A phenylalanine stands out from one helix of the target, a cellobiose-specific IIA component of a phosphotransferase system from Carnobacteriaceae. Beside it lie isoleucines and a glycine, with more polar residues farther along. The binder is a nanobody of 116 residues. All structures and binding outcomes here are computed predictions, with no measured affinity behind them.

Target sequence: MEDLETIIFDIIIHSGNARALAYDALEKARSGEYKEIDRLMNECKEEMTLAHNTQTKLVQDEVRGEDVKISLLLIHAQDQLMTSMTEQTLIQQMIEMQKEINTLRE

Starting nanobody: QVQLVESGGGLVQPGGRLRLSCAASGFSLSDAFTQWYRQSPGTERELVAAILGGLDLTDYGDSVKGRFTISRDNAKTTVYLEMNSLKPEDTATYYCSANGDNKLYWGRGTQVTVSS

Numbering runs sequentially along each chain and follows no antibody scheme. At the start, the binder's CDR2 loop covers target Phe9, CDR1 lies over Ile12, Ile13 and Gly16, and CDR3 reaches from Asn17 to Asp24. Each candidate is compared with the parent, the best design up to that point. All changes are in the binder.

## Candidate 1: F33E

Q: Say we engineer F33E into CDR1. Is the prediction a gain, a loss or no real change in binding?

A: A large predicted gain. Phe33 rests on target Ile12, Ile13 and Gly16, whereas Glu33 keeps only Ile12. Binder Asn99 also gives up its hydrogen bond to the Gly16 backbone and settles against Asn17. These contacts do not explain the gain, though a smaller, more polar side chain may let the loops seat better. F33E is carried forward.

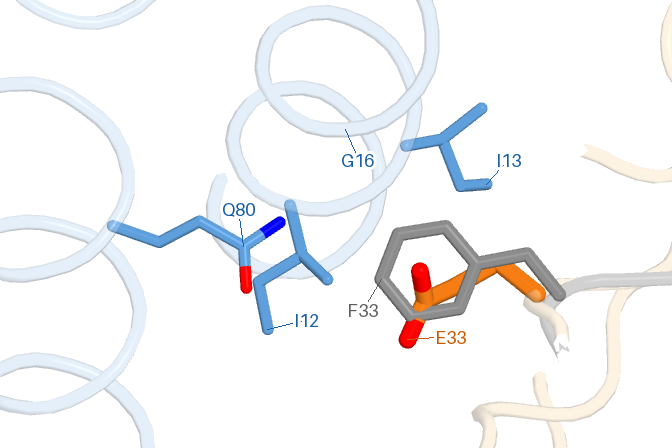
F33E near target Ile12, Ile13, Gly16 and Gln80, with the old side chain gray, the new one orange and target residues blue. Dashes in these pictures mark polar contacts in a single prediction; the discussion ignores those that don't recur across predictions.

## Candidate 2: Q35F

Q: Does Q35F do anything to binding at all?

A: Yes, it is predicted to weaken it greatly. In the parent, Gln35 lies against target Ile13. Phenylalanine might seem a natural partner for isoleucine, yet the candidate cannot be placed reliably on the target. The rigid ring probably needs more room than there is, and Gln35 stays.

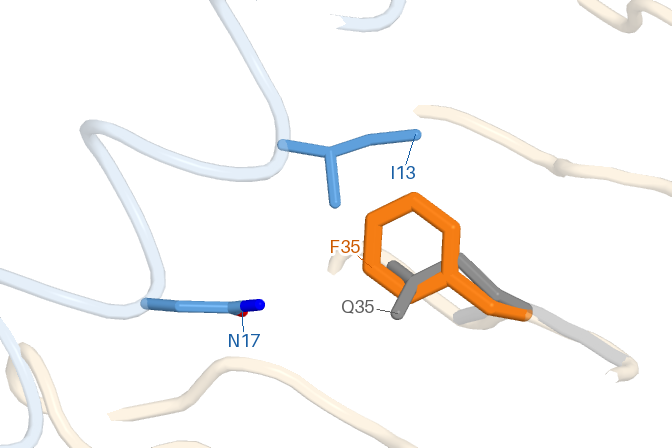
Q35F laid onto the parent's pose, with target Ile13 and Asn17.

## Candidate 3: S28T

Q: Does S28T, in CDR1, make the binder stick better?

A: No, predicted binding stays roughly where it was. Neither serine nor threonine holds a lasting contact with the target, so the extra methyl group has little to act on. A salt bridge appears elsewhere, between binder Lys65 and target Asp3, without a clear benefit. The change is not kept.

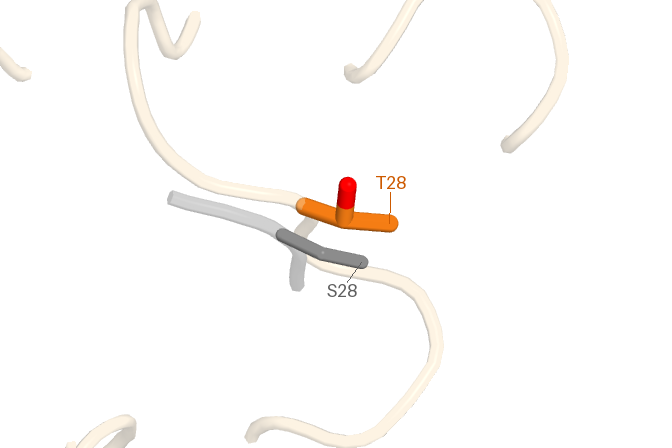
S28T, with no target residue close enough to be drawn.

## Candidate 4: N99R

Q: Is N99R, in CDR3, an upgrade or a downgrade?

A: A steep downgrade in predicted binding. Asn99 fits against target Gly16 and Asn17 and hydrogen-bonds to the latter. With arginine, no dependable binding mode emerges. Glycine lets a partner approach a helix closely, and a long, charged side chain likely spoils that approach. The parent stands.

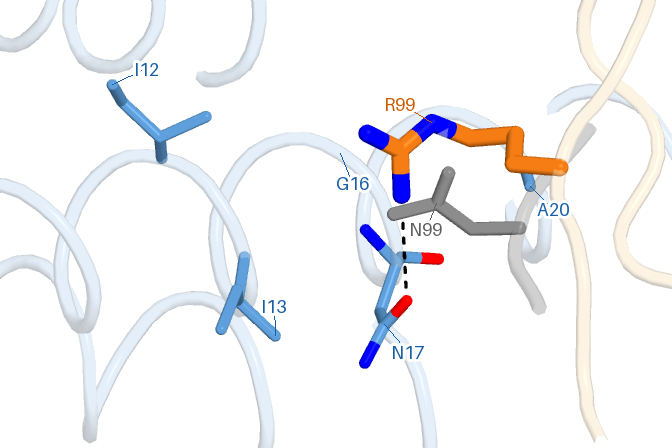
N99R with target Ile12, Ile13, Gly16, Asn17 and Ala20.

## Candidate 5: L52F, T58N and N102D

Q: Up, down or flat: how do L52F, T58N and N102D together affect binding?

A: Far down, by prediction. In the parent's CDR2, Leu52 nestles against target Phe9 and Ile12 while Thr58 grazes Glu5 and Phe9. In CDR3, Asn102 leans on Tyr23. The candidate has no trustworthy pose. A ring could crowd Phe9, or a new negative charge could be unwelcome near target Asp24, but the effects cannot be separated. None is kept.

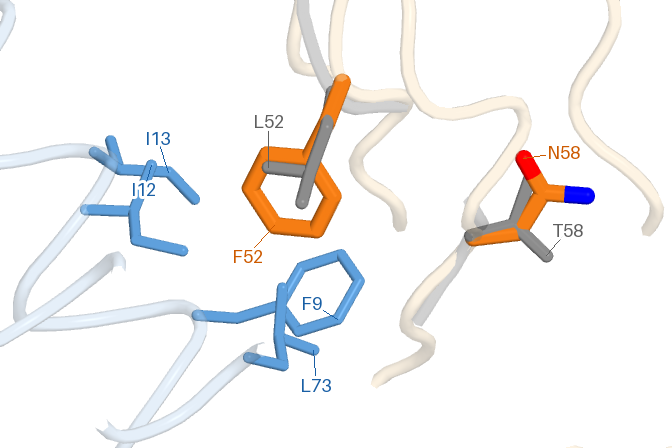
L52F and T58N laid onto the parent's pose, with target Phe9, Ile12, Ile13 and Leu73.

## Candidate 6: L55R

Q: Would L55R, in CDR2, be preferred over the parent for engaging the target?

A: No, the parent is predicted to bind far better and is retained. Leu55 only brushes target Leu73, and Arg55 brushes both Leu73 and His76. Such light contacts hardly account for the loss. One possibility is that a positive charge sits poorly beside this partly hydrophobic edge.

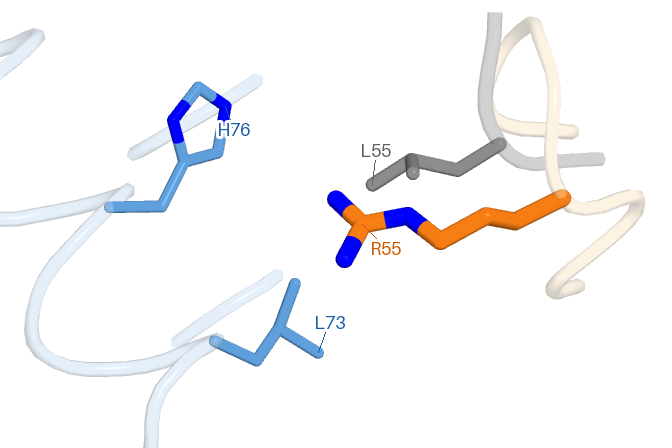
L55R with target Leu73 and His76.

## Candidate 7: E33F, K103R and L104S

Q: Say we combine E33F, K103R and L104S. Gain, loss or no real change?

A: A large predicted loss. The parent sets Glu33 against target Ile12, Lys103 against Asp24, and Leu104 against Asn17 and Leu21. The candidate finds no convincing placement. E33F undoes the earlier gain, and serine removes most of a hydrophobic side chain, but the share of each change is unknown. All are dropped.

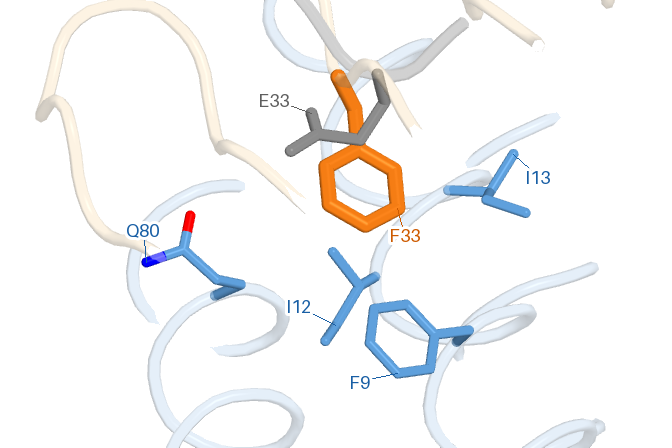
E33F with target Phe9, Ile12, Ile13 and Gln80.

## Candidate 8: L104P

Q: Does L104P, in CDR3, have any effect on binding?

A: Yes, it sharply weakens predicted binding. Leu104 covers target Asn17 and Leu21, and with proline the docking becomes uncertain. Proline lacks leucine's reach and constrains the backbone, so it may both uncover Leu21 and reshape the loop. Leu104 remains.

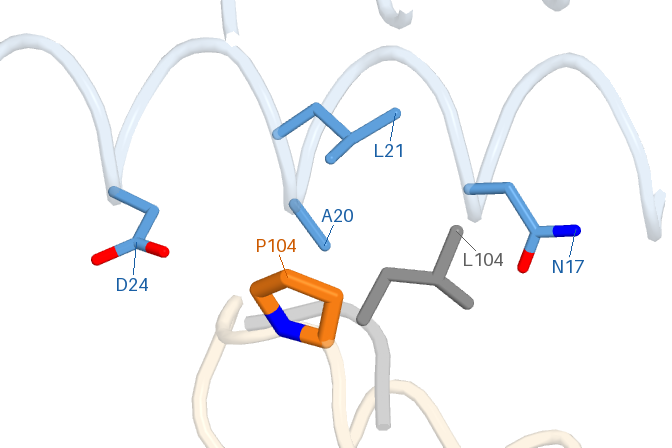
L104P with target Asn17, Ala20, Leu21 and Asp24.

## Candidate 9: Q35S

Q: Does Q35S give the binder a better hold on the target?

A: No, predicted binding is about the same. Gln35 presses on target Ile13, while the shorter Ser35 only skims it. Taken with Q35F, this suggests that the position can spare some packing more easily than it can accept a ring. The parent keeps glutamine.

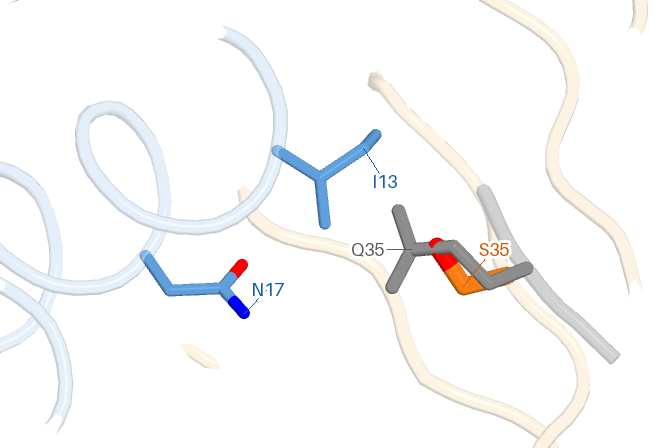
Q35S with target Ile13 and Asn17.

## Candidate 10: K103N

Q: For binding, is K103N an upgrade or a downgrade?

A: A major predicted downgrade. Lys103 in CDR3 lies along target Asp24, although it also comes near the like charge of target Lys28. Asparagine would remove that repulsion, yet the candidate has no reliable bound arrangement. Lysine's length, or its charge near Asp24, presumably matters more. The change is discarded.

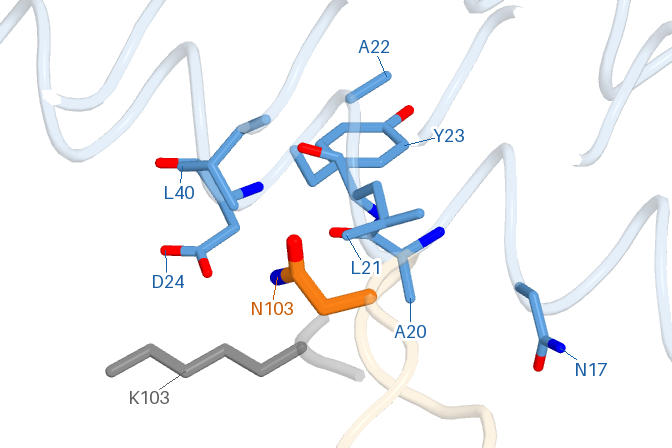
K103N laid onto the parent's pose, with target residues including Ala20, Leu21, Tyr23 and Asp24.

## Candidate 11: K103W

Q: Up, down or flat for K103W?

A: Down, by a wide predicted margin. Tryptophan offers plenty of surface in place of lysine's contact with target Asp24, but the complex is again poorly defined. With both a shorter and a bulkier neutral residue faring badly, a slender, positive side chain seems to suit this spot. Lys103 stays.

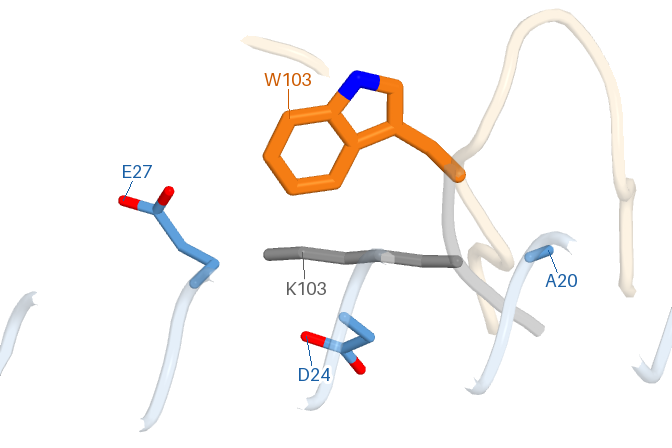
K103W with target Ala20, Asp24 and Glu27.

## Candidate 12: L104R

Q: Would L104R be preferred over the parent?

A: No, the prediction strongly favors the parent, which stays. Arginine has the length to span leucine's contacts with target Asn17 and Leu21, but no settled pose results. Alongside L104P, this suggests that the spot needs leucine's shape and nonpolar tip, and that reach alone is insufficient.

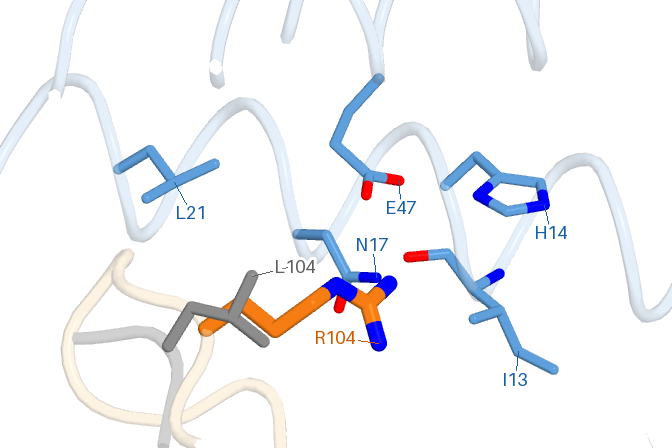
L104R laid onto the parent's pose, with target Ile13, His14, Asn17, Leu21 and Glu47.

## Candidate 13: Q35W

Q: Say we introduce Q35W. Gain, loss or no real change?

A: A heavy predicted loss. Where Gln35 fits against target Ile13, tryptophan leaves the binder without a credible position. Both aromatics fare badly here while serine is tolerated, which points to a limit on size. The parent is unchanged.

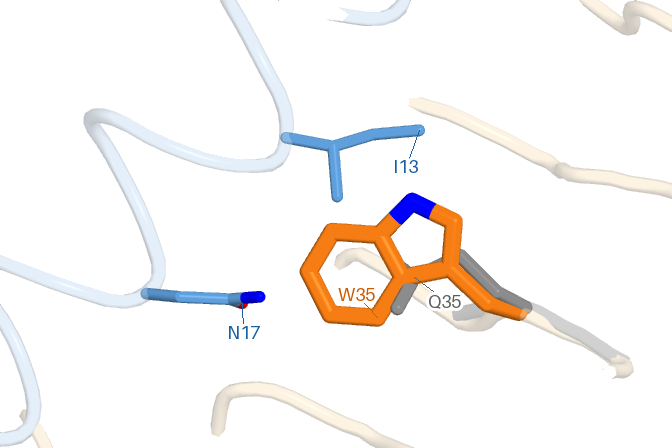
Q35W laid onto the parent's pose, with target Ile13 and Asn17.

## Candidate 14: E33D, N99P and G100V

Q: Do E33D, N99P and G100V together do anything to binding?

A: Yes, they are predicted to strengthen it. Position 33 stays acidic but shifts its contact from target Ile12 to Ile13. Pro99 loses asparagine's hydrogen bond to Asn17 and lightly touches Gly16, Asn17 and Ala20. Position 100 has no persistent target contact before or after.

Elsewhere, binder Tyr37 in the framework gains a hydrogen bond to Asn17, and binder Leu52 now meets Ile13. Proline and valine may also stiffen CDR3, though no single change can take the credit. This candidate becomes the parent.

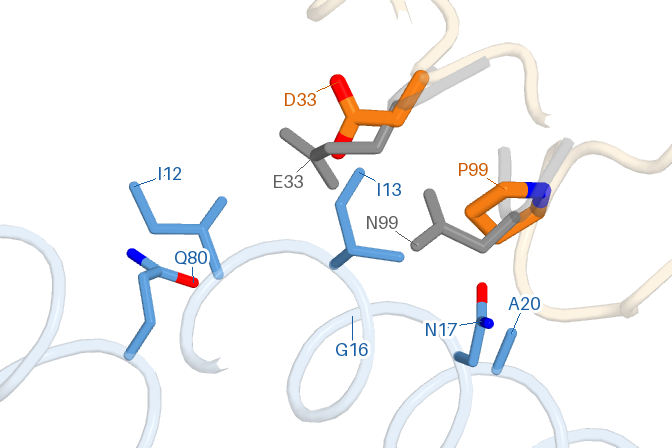
N99P and E33D with target Ile12, Ile13, Gly16, Asn17, Ala20 and Gln80.

## Candidate 15: G54E

Q: Does G54E, in CDR2, make the binder stick better?

A: Yes, it improves predicted binding. Neither Gly54 nor Glu54 stays in touch with the target, so contacts offer no explanation. Replacing a flexible glycine could influence the loop that presents binder Leu52 and Leu57 to target Phe9, but that is conjecture. G54E joins the parent.

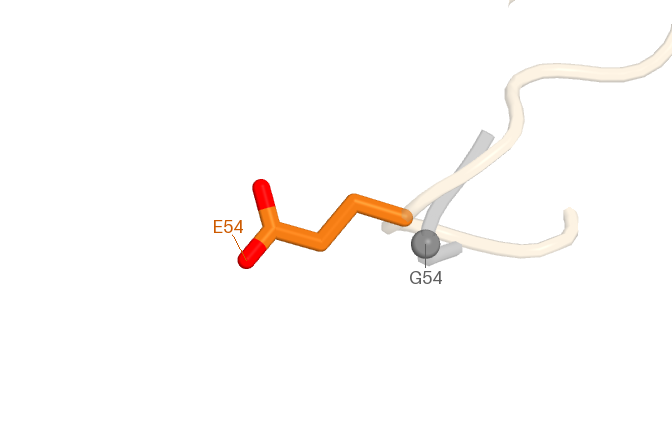
G54E, with no target residue near enough to be drawn.

## Candidate 16: D33L

Q: Is D33L an upgrade or a downgrade?

A: A large predicted downgrade. Asp33 contacts target Ile13. Leu33 adds Phe9, while binder Leu47 gains contact with Ile13 and Pro99 with Gly16. However, binder Gln35 loses Ile13, Leu52 loses Ile12, and Asp59 gives up its hydrogen bond to target Thr6 and nears the like charge of Asp10. The added hydrophobic bulk seems to shift the interface at its neighbors' expense. Asp33 is retained.

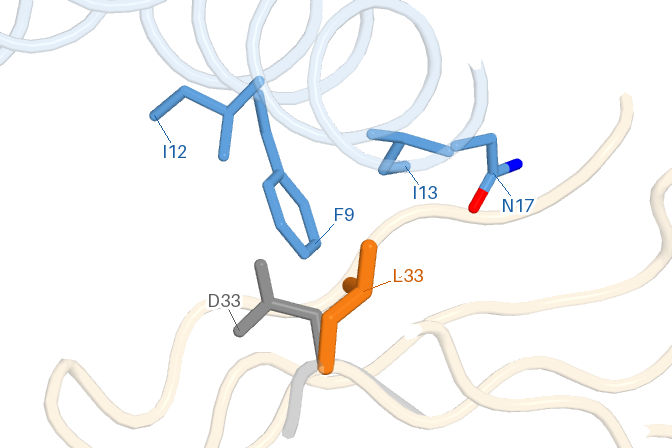
D33L with target Phe9, Ile12, Ile13 and Asn17.

## Candidate 17: D33I, A50L and P99A

Q: Up, down or flat for D33I, A50L and P99A together?

A: Steeply down in the prediction. The parent's Asp33 and Ala50 both meet target Ile13, and Pro99 skims Gly16, Asn17 and Ala20. No well-supported pose is found for the candidate. Larger hydrophobic residues may crowd Ile13, and alanine may loosen CDR3, but their effects are entangled. None is carried forward.

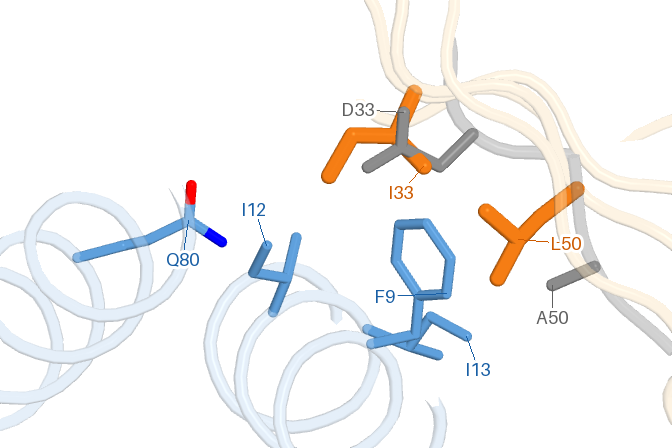
A50L and D33I with target Phe9, Ile12, Ile13 and Gln80.

## Candidate 18: N102I

Q: Would N102I, in CDR3, be preferred over the parent?

A: No, the parent is expected to bind much better. Both asparagine and isoleucine rest on target Tyr23 and make a backbone-to-backbone hydrogen bond with Asp24, so local contacts leave the loss unexplained. Across the interface, binder Leu57 loses contact with target Phe9, possibly reflecting a shift of the whole binder. Asn102 stays.

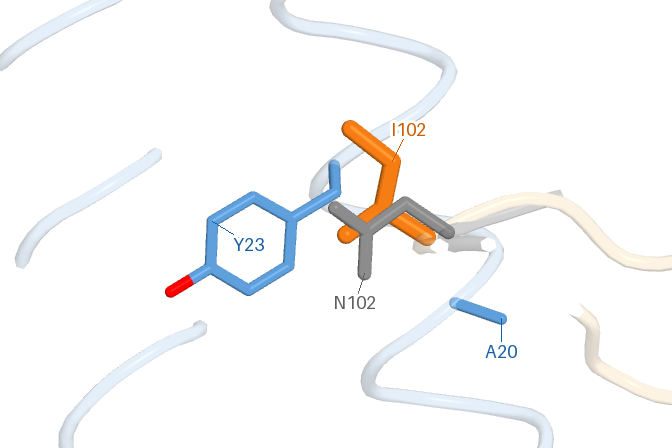
N102I with target Ala20 and Tyr23.

## What this target wants

The best design is candidate 15, which differs from the start by F33D, G54E, N99P and G100V. It is predicted to bind far better than the starting nanobody, with a confidently modelled interface.

Final sequence: QVQLVESGGGLVQPGGRLRLSCAASGFSLSDADTQWYRQSPGTERELVAAILGELDLTDYGDSVKGRFTISRDNAKTTVYLEMNSLKPEDTATYYCSAPVDNKLYWGRGTQVTVSS

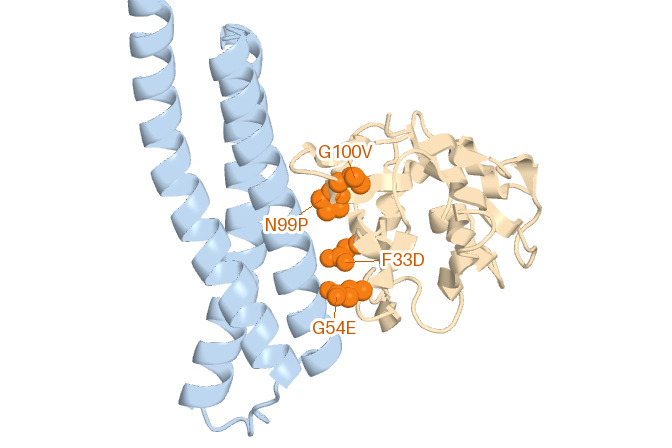
The whole final complex, with the target pale blue, the binder pale orange and side chains that differ from the start as orange spheres.

The predictions favor modest hydrophobic side chains over the target's Phe9, Ile12 and Ile13, supplied by binder Ala50, Leu52 and Leu57, the last also reaching Leu73. Beside them, position 33 does best with an acidic residue despite its nonpolar surroundings. Polar groups complete the fit: binder Gln35 and Tyr37 hydrogen-bond to target Asn17, and binder Asp59 and Lys65 to Thr6.

In CDR3, the predictions favor Asn102 against target Tyr23, Lys103 along Asp24, and Leu104 over Asn17 and Leu21. Pro99 and Val100 are supported only as a set with Asp33, while Glu54 helps without a steady target contact.

They argue against phenylalanine or leucine at binder position 33, aromatics at 35, arginine at 55 or 99, and the replacements tried at 102 to 104. Above all, they favor leaving room around target Ile13 and Gly16 over filling that space with larger side chains.